The binder covers a patch of a SLOG family protein from Cyanophyceae where two helices, a strand and nearby loops bring hydrophobic and polar side chains together. The binder is a helical minibinder of 63 residues. Nothing here has been tested at the bench: all structures and effects on binding come from a model.

Target sequence: MKSAFFTGHRTIPRSVIPGIEQLVAIANKQGVEHFYIGMALGTDQLTAQILSKMQLPWTAVVPCRDQDKFWSQSQKQKYHHILSLAPDKIYLADKYYTGCLNQRNLWMINNSQLCLSVWDGRQHGGTFHAVNQARRKNLTIINFHPQKHLIEPVSIQLSLF

Starting binder: DAEARALIAALEDYIRRHRGSANPDIQARIRAFFLLRRLERIARERGDEDLLREVARFRKQIQ

Structure prediction before any mutation:
């Protein structure tokens, strides 16, 4: 079974929805049959809603059961609603610990063949780190740029440092 | 063979709802291609030639 995972910015406009749809369509052409979603704010939760509306198979990969502990009440409500739509769920830990978000990303990378990203190419932050880890593990990476509205090759800027 | 029949029913439902449409709902169209790929995999794994013919018929109708 071929799987893909999504990663992307925690703040994104809803105008990225057609881009996410394009990433899902490309995943189908690549033979993907299952999706993993890390359930972070922004791209992850928007994608989960899209996959659920499409009735496509996906698994919530939750870094810890208390992931939403410090989120706002409205963020908690939306999170639990979207989580309830998940056809399957994996909880990697009961409580938050330093590194649990990275372990969640590594779990998805190790169980996927494609990385589908919503990333503006910035060389910092969680999306950059997830894409870079996927690259080092030789996953195919297909990116939608949320401002350019383009599917484009991922160019990890190879630094001399 | 309940999974194959469920996939066929879902594909037939999609085709019926979008018959004659010039611009079918994009999410529904993407879903239809996922259903078709899954049906094709089932047909190939089982060596089911009748089901492969159904897959070919569906592919013509949803493209």
């Amino acid at each position: 079974m071929k799987s893909a995972f999504f990663t992307g910015h925690r703040t994104i406009p809803r105008s990225v929805i057609p881009g996410i749809e394009q990433l899902v369509a490309i995943a189908n052409k690549q033979g993907v049959e299952h999706f993993y979603i890390g359930m972070a704010l922004g791209t992850d939760q928007l994608t989960a809603q899209i996959l659920s509306k499409m009735q496509l198979p996906w698994t919530a990969v939750v870094p810890c059961r208390d992931q939403d502990k410090f989120w706002s009440q409205s963020q908690k409500q939306k999170y639990h609603h979207i989580l309830s739509l998940a056809p399957d769920k994996i909880y990697l830990a009961d409580k938050y610990y330093t590194g649990c978000l990275n372990q969640r990303n590594l779990w998805m990378i190790n169980n996927s063949q494609l990385c589908l990203s919503v990333w503006d190419g910035r060389q910092h932050g969680g999306t950059f780190h997830a894409v870079n880890q996927a690259r080092r593990k030789n996953l195919t990476i297909i990116n939608f740029h949320p401002q350019k509205h383009l599917i484009e090759p991922v160019s990890i800027q190879l630094s001399l440092f | 063979d309940a999974e194959a029949r469920a996939l066929i029913a879902a594909l037939e439902d999609y085709i019926r709802r979008h018959r004659g449409s010039a611009n079918p709902d994009i999410q529904a169209r993407i879903r239809a291609f996922f259903l078709l790929r899954r049906l094709e995999r089932i047909a190939r794994e089982r060596g089911d030639e009748d089901l492969l013919r159904e897959v070919a018929r569906f592919r013509k109708q949803i493209q």

The binder faces the target with its second helix. Each mutant is built on the best design so far, called the template, and compared with it.

Q: The binder's Arg37 hydrogen-bonds to the backbone of target Asn28 and rests on Gly31, while its Arg41 forms a salt bridge with target Glu33. Is R37H+R41Q a predicted upgrade?

A: No, a large downgrade. The model cannot place this mutant reliably. Losing the charge opposite Glu33 may contribute, but the two mutations cannot be judged separately.

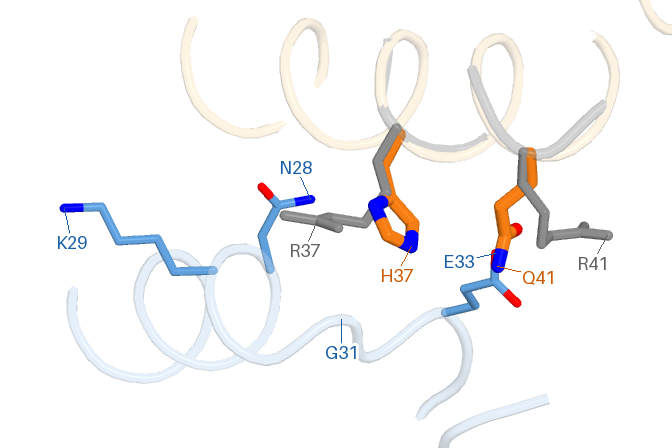
R37H+R41Q is laid onto the template's pose near target Asn28, Gly31 and Glu33, with old side chains gray, new ones orange and target residues blue. Each close-up shows one of several predicted models, with close polar atoms joined by dashes; only those that persist from model to model count as bonds in the text.

Q: Binder Ile26 grazes target Glu21. Binder Arg31 lies against target Met54 and Gln55, hydrogen-bonding to the former's backbone and to the latter. Should I expect I26A+R31K to boost binding?

A: No, expect a decline. Ala26 still grazes Glu21, and Lys31 keeps its hold on Gln55 but loses Met54. Lysine lacks arginine's broad, branched tip, a plausible cause, though I26A may share the blame.

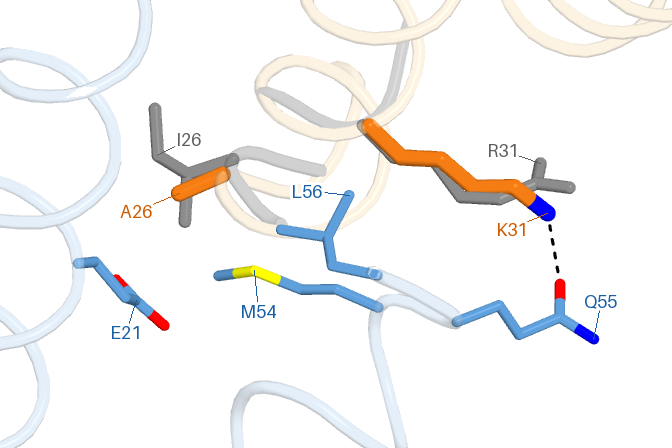
I26A+R31K is shown with target Glu21, Met54 and Gln55.

Q: Binder Gln27 hydrogen-bonds to target Glu21 and touches Met54. Binder Phe34 nestles among target Val24, Asn28, Phe35 and Leu56. In predicted binding, is Q27R+F34V an improvement or a regression?

A: A severe regression, with no trustworthy bound structure. Valine is probably too short to fill the ring's largely hydrophobic site, and the new charge at 27 may also matter.

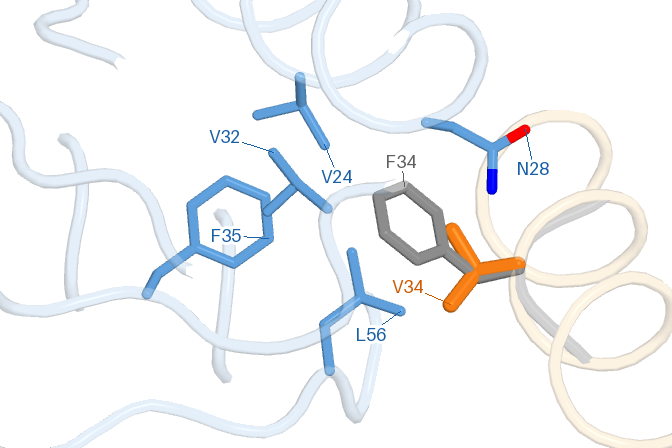
F34V is laid onto the template's pose among target Val24, Asn28, Phe35 and Leu56.

Q: Binder Arg19 sits in a loop with no lasting target contact, and Arg37 meets target Asn28 and Gly31. How does R19K+R37N affect recognition of the target?

A: Recognition is predicted to improve, and this mutant becomes the template. Asn37 keeps the bond to the backbone of Asn28 and adds one to its side chain, although binder Arg31 loses its bond to Gln55. Lys19 stays clear of the target. A compact amide seems to suit this polar spot, but neither mutation is tested alone.

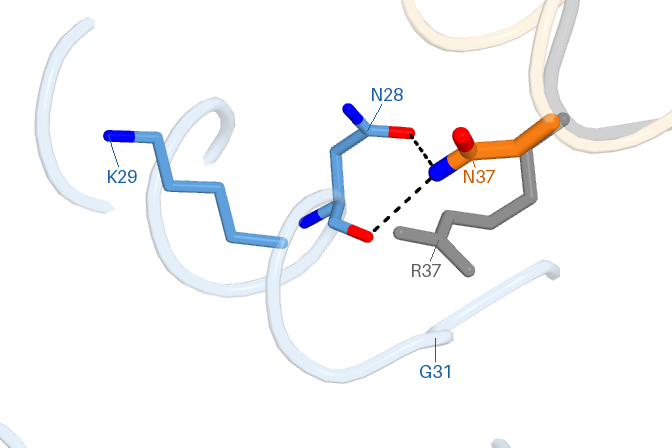
R37N is shown beside target Asn28, Lys29 and Gly31.

Q: Binder Ile30 leans on target Glu21, Ala25 and Met54, one helical turn from Phe34 and its site by target Phe35. Is I30V+F34M an upgrade in the model?

A: No, a steep downgrade, and the binding position becomes uncertain. Both replacements are hydrophobic, so shape may matter too: valine is shorter than isoleucine, and flexible methionine offers no flat ring.

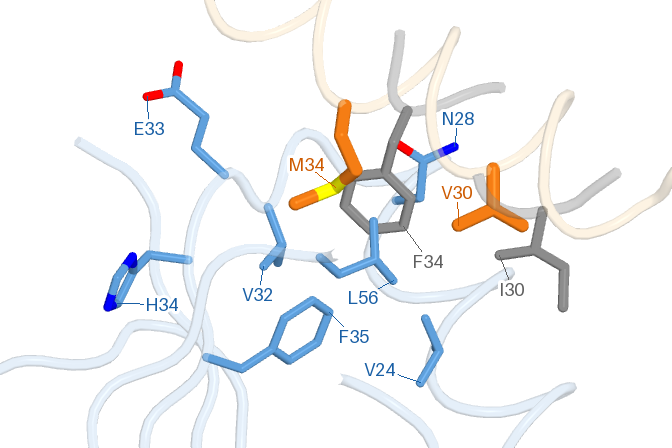
I30V+F34M is shown with target residues including Val24, Asn28, Phe35 and Leu56.

Q: In the template, binder Arg31 bonds to the backbone of target Met54 and lies against Gln55. Should I expect R31M to boost binding?

A: No, expect a sharp decline. This mutation alone leaves the model without a dependable complex. Methionine keeps a long aliphatic chain but has neither a charge nor a hydrogen-bond donor, suggesting that arginine's polar tip matters here.

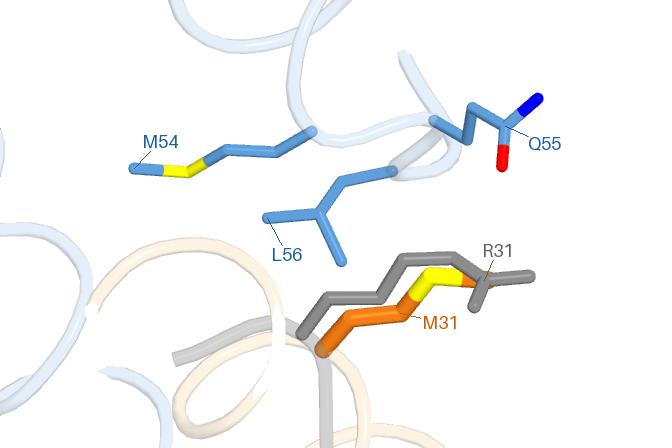
R31M is shown near target Met54, Gln55 and Leu56.

Q: Binder Gln27 still bonds to target Glu21, and Phe34 still sits against target Val24, Phe35 and Leu56. Is Q27E+F34T a predicted improvement or regression?

A: A major regression, with no convincing placement. There are two suspects: an acid facing the acidic Glu21, and a small polar residue in a hydrophobic site.

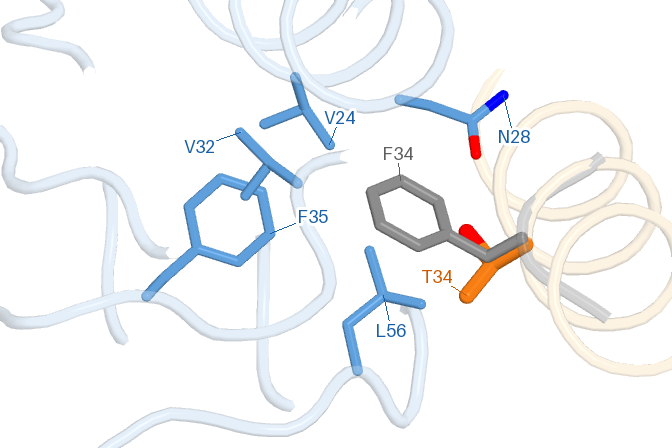
F34T is laid onto the template's pose near target Val24, Phe35 and Leu56.

Q: What does Q27E alone do to recognition, replacing the binder amide that meets target Glu21 and Met54?

A: Predicted recognition suffers badly, and the pose is again unreliable. Glutamate has nearly the shape of glutamine, so repulsion from Glu21 is the likely cause. The previous result therefore says little about F34T.

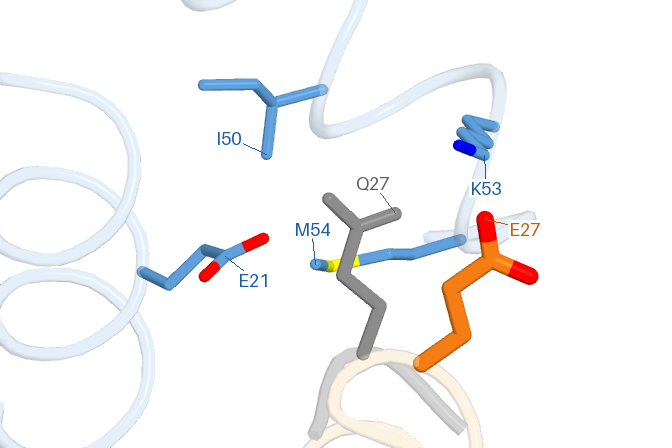
Q27E is shown with target Glu21, Lys53 and Met54.

Q: Q27L+F34L puts leucine at both binder positions, one facing target Glu21 and Met54, the other Val24, Phe35 and Leu56. Is it a predicted upgrade?

A: No, a heavy downgrade that the model cannot dock with confidence. Leucine may fit poorly beside the charged Glu21, or fail to stand in for the ring at 34, or both.

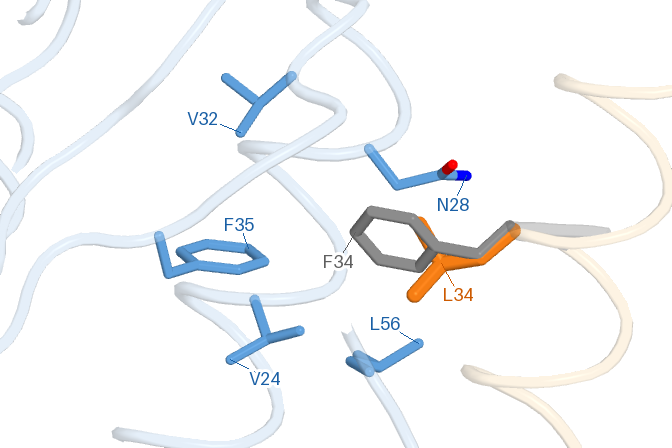
F34L is laid onto the template's pose among target Val24, Asn28, Phe35 and Leu56.

Q: Binder Glu12, in the first helix, has no regular target partner, and binder Phe33 only brushes target Asn28. Should I expect E12L+F33R to boost binding?

A: No, expect a large decline, with no well-defined complex. The old contacts do not explain this. The mutations might disturb the binder's own fold, or Arg33 might sit badly near target Lys29.

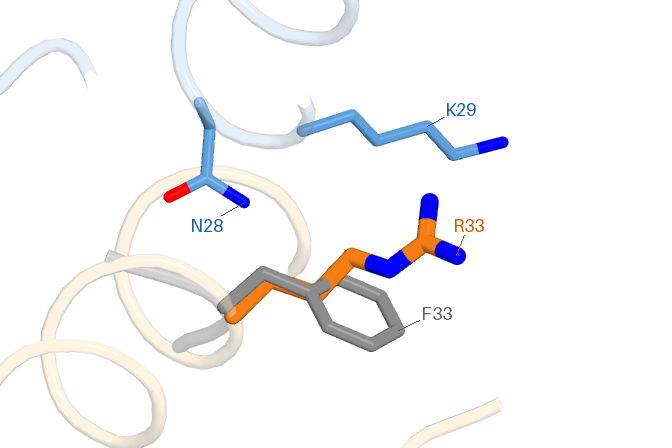
F33R is laid onto the template's pose beside target Asn28 and Lys29.

Q: Binder Ile30 touches target Glu21, Ala25 and Met54, and Phe34 touches target Val24, Asn28, Phe35 and Leu56. Does the model make I30H+F34Y an improvement or a regression?

A: A pronounced regression, without a credible pose. Both mutations bring polar groups into mostly hydrophobic packing, where burying them may be costly. Their separate shares are unknown.

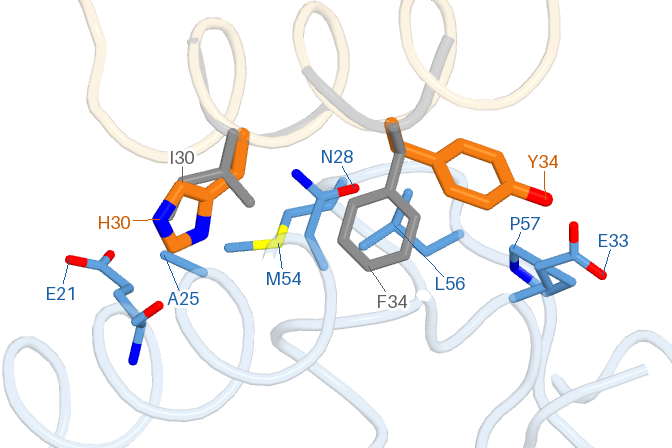
I30H+F34Y is laid onto the template's pose near target Glu21, Ala25, Asn28, Met54 and Leu56.

Q: The binder's Phe34 and Asn37 both meet target Asn28, the first by packing and the second by hydrogen bonding. What happens to recognition with F34V+N37D?

A: It is predicted to suffer greatly, and the model finds no secure placement. Valine probably leaves a gap, while aspartate cannot donate a hydrogen bond to a backbone carbonyl as asparagine can. Either could be responsible.

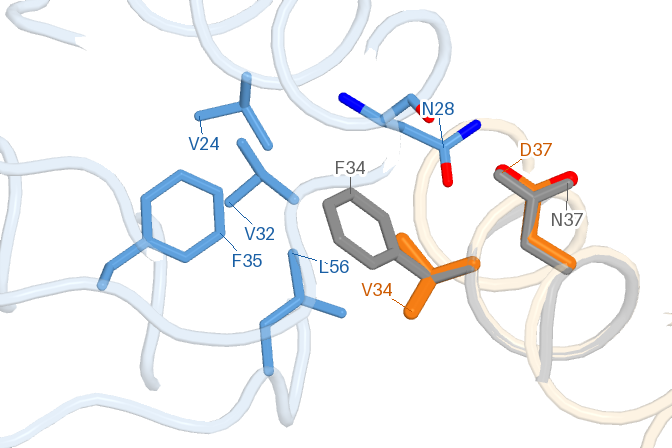
F34V+N37D is laid onto the template's pose near target Val24, Asn28, Phe35 and Leu56.

Q: Binder Gln27 contacts target Glu21 and Met54, whereas Glu49, in the third helix, has no settled target contact. Is Q27P+E49R a predicted upgrade?

A: No, more of a sidegrade, so the template stays. Pro27 touches only Met54, and Arg49 remains off the interface. The bond to Glu21 appears dispensable, perhaps because rigid proline, often tolerated near the start of a helix, offsets its loss.

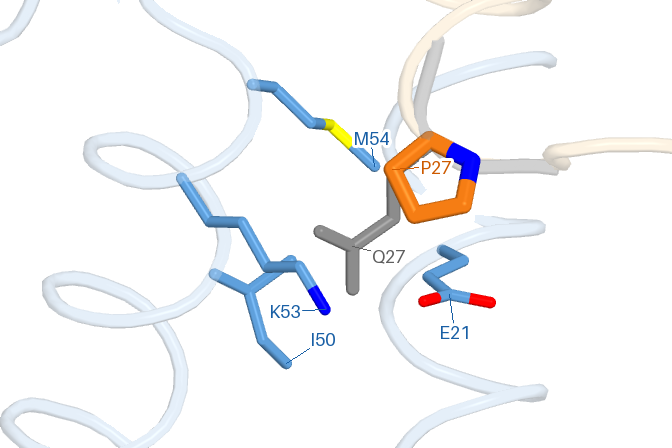
Q27P is shown with target Glu21, Lys53 and Met54.

Q: Should I expect Q27Y to boost binding, with tyrosine taking over from the binder glutamine against target Glu21 and Met54?

A: Yes, a boost is predicted, and Q27Y joins the template. Tyr27 bonds to Glu21 and packs against Glu21, Met54 and now Lys53. A broad, uncharged ring with a hydroxyl likely suits this mixed surface. Elsewhere, the backbone of binder Phe33 bonds to target Asn28 and Phe34 reaches target Val32, while Ile30 leaves Glu21 and Ala25, and Asn37 loses its bond to the Asn28 side chain.

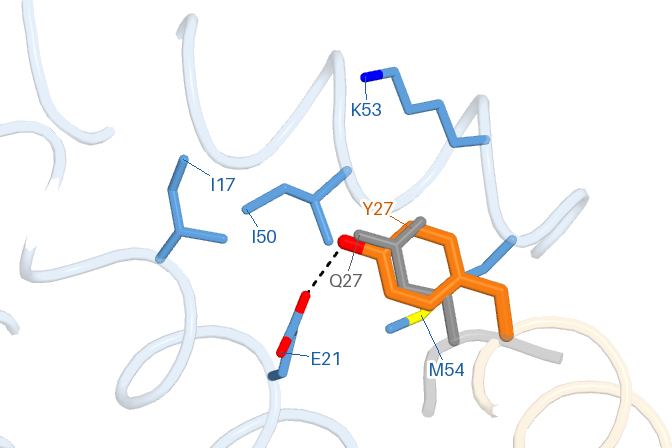
Q27Y is shown among target Ile17, Glu21, Ile50, Lys53 and Met54.

Q: Binder Tyr27 now spans target Glu21, Lys53 and Met54. In predicted binding, is Y27R an improvement or a regression?

A: A large regression. Arg27 forms a salt bridge with Glu21 and touches Met54, but brings its positive charge close to Lys53. The neighboring Ile30 and Asn37 regain their earlier contacts, and Phe33 loses its backbone bond. With both an acid and a base nearby on the target, either charge at 27 probably meets repulsion.

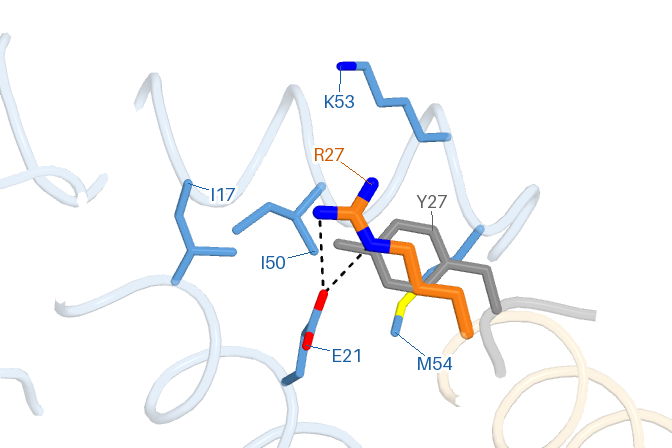
Y27R is shown with target Glu21, Lys53 and Met54.

Q: In this template, neither Ile26 nor Ala28 of the binder touches the target consistently. How does I26F+A28P change recognition?

A: Predicted recognition improves, and both mutations are carried forward. Phe26 reaches target Glu21 and Met54, while Pro28 stays off the target. Binder Ile30 also gains contact with target Ala25 and Asn28, and Asn37 with Gly31. The ring's added packing is a plausible reason, though proline may help by shaping the start of the helix.

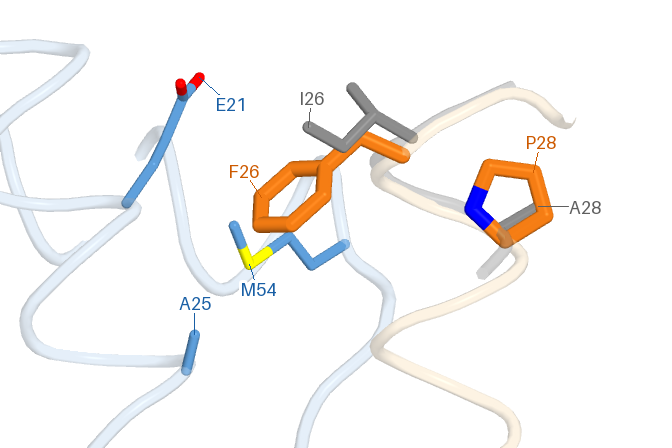
I26F+A28P is shown near target Glu21, Ala25 and Met54.

Q: Binder Tyr27 covers target Glu21, Lys53 and Met54. Binder Arg41 lies against target Met1 and pairs with Glu33. Is Y27L+R41L an upgrade in the model?

A: No, a drastic downgrade, with the binder's position left unresolved. The leucines remove polar interactions at opposite ends of the interface, along with the tyrosine ring, and any of these losses could contribute.

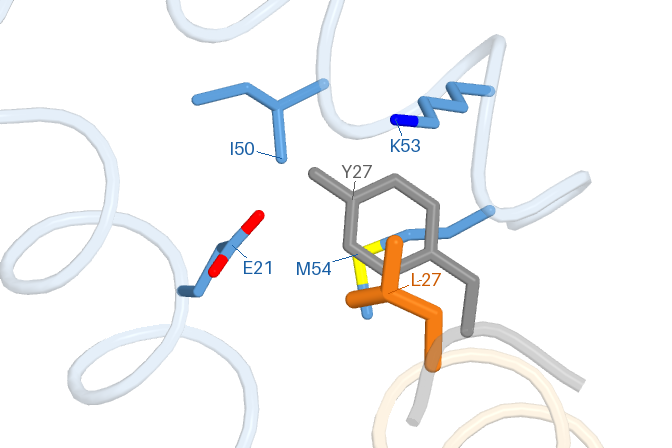
Y27L is shown with target Glu21, Ile50, Lys53 and Met54.

Q: Binder His18 and Glu49 sit in the first and third helices, with no persistent target contact. Should I expect H18N+E49Q to boost binding?

A: No, expect essentially no change, and the template is kept. Neither new residue engages the target, which fits with these mild polar swaps making little difference.

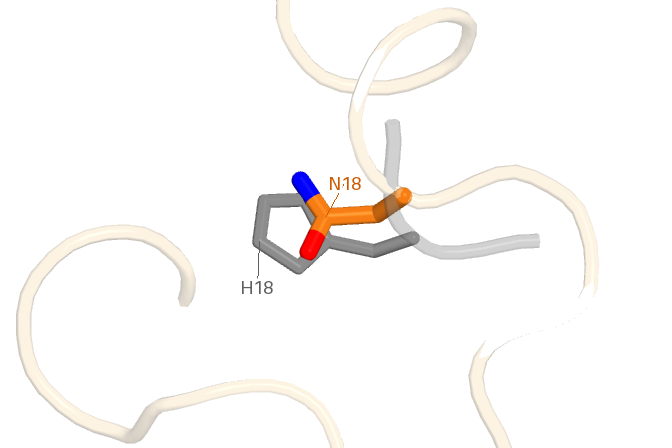
H18N is shown with no target residue near enough to draw.

Q: Binder Arg41 packs against target Met1 and Glu33 and forms a salt bridge with the latter. Is R41Y a predicted improvement or regression?

A: A regression. Tyr41 touches both residues and hydrogen-bonds to the backbone of Met1, but the salt bridge is gone. The new bond apparently does not make up for the lost charge pair.

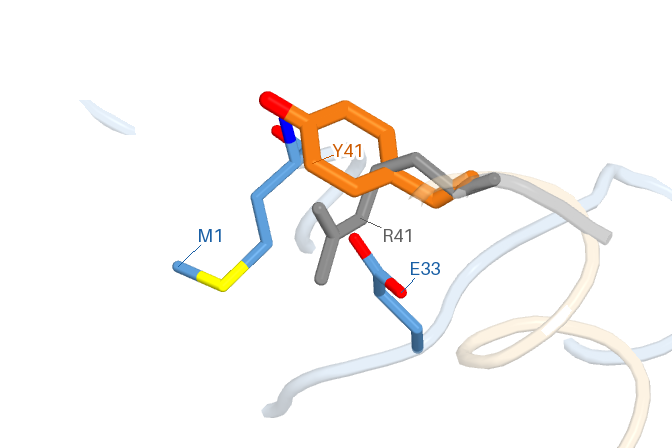
R41Y is shown beside target Met1 and Glu33.

The best design is thus the template carrying R19K+I26F+Q27Y+A28P+R37N. It is predicted to bind far better than the starting binder, and the model is confident about its interface.

Final binder: DAEARALIAALEDYIRRHKGSANPDFYPRIRAFFLLNRLERIARERGDEDLLREVARFRKQIQ

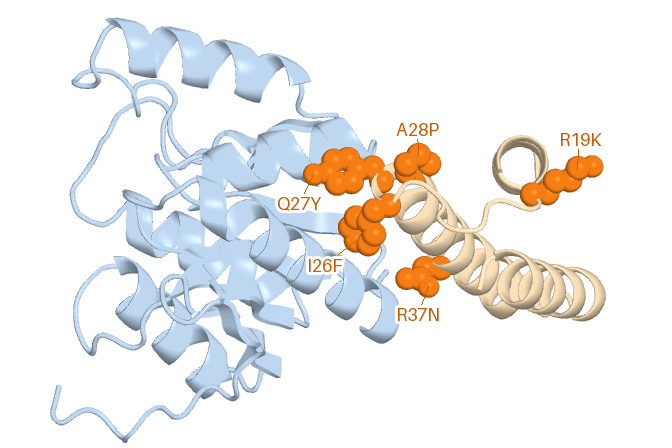
The final complex has the target in pale blue, the binder in pale orange and the side chains that differ from the start as orange spheres.

For this target, the predictions favor a helix with a hydrophobic center and well-matched ends. In the center, binder Phe34 packs against target Val24, Asn28, Val32, Phe35 and Leu56, and binder Ile30 against Ala25, Asn28 and Met54. Both are best kept: every mutant altering either is predicted to bind far worse, although each also carries a second mutation.

At the end near target Glu21, Lys53 and Met54, the model prefers uncharged aromatic rings. The evidence is clearest for tyrosine at binder position 27, while phenylalanine at 26 arrives together with Pro28. Arginine is favored over methionine, and probably lysine, at binder position 31, which finally rests against target Gln55 and Leu56.

At the other end, the predictions favor a hydrogen-bond donor such as asparagine at binder position 37, bonding to the backbone of target Asn28 and Val32, and arginine at 41 to pair with target Glu33. Binder Phe33, whose backbone bonds to target Asn28, is safest left alone. The predictions argue against either charge at 27, against smaller or more polar residues at 30 and 34, and against giving up the positive charge at 31 or 41.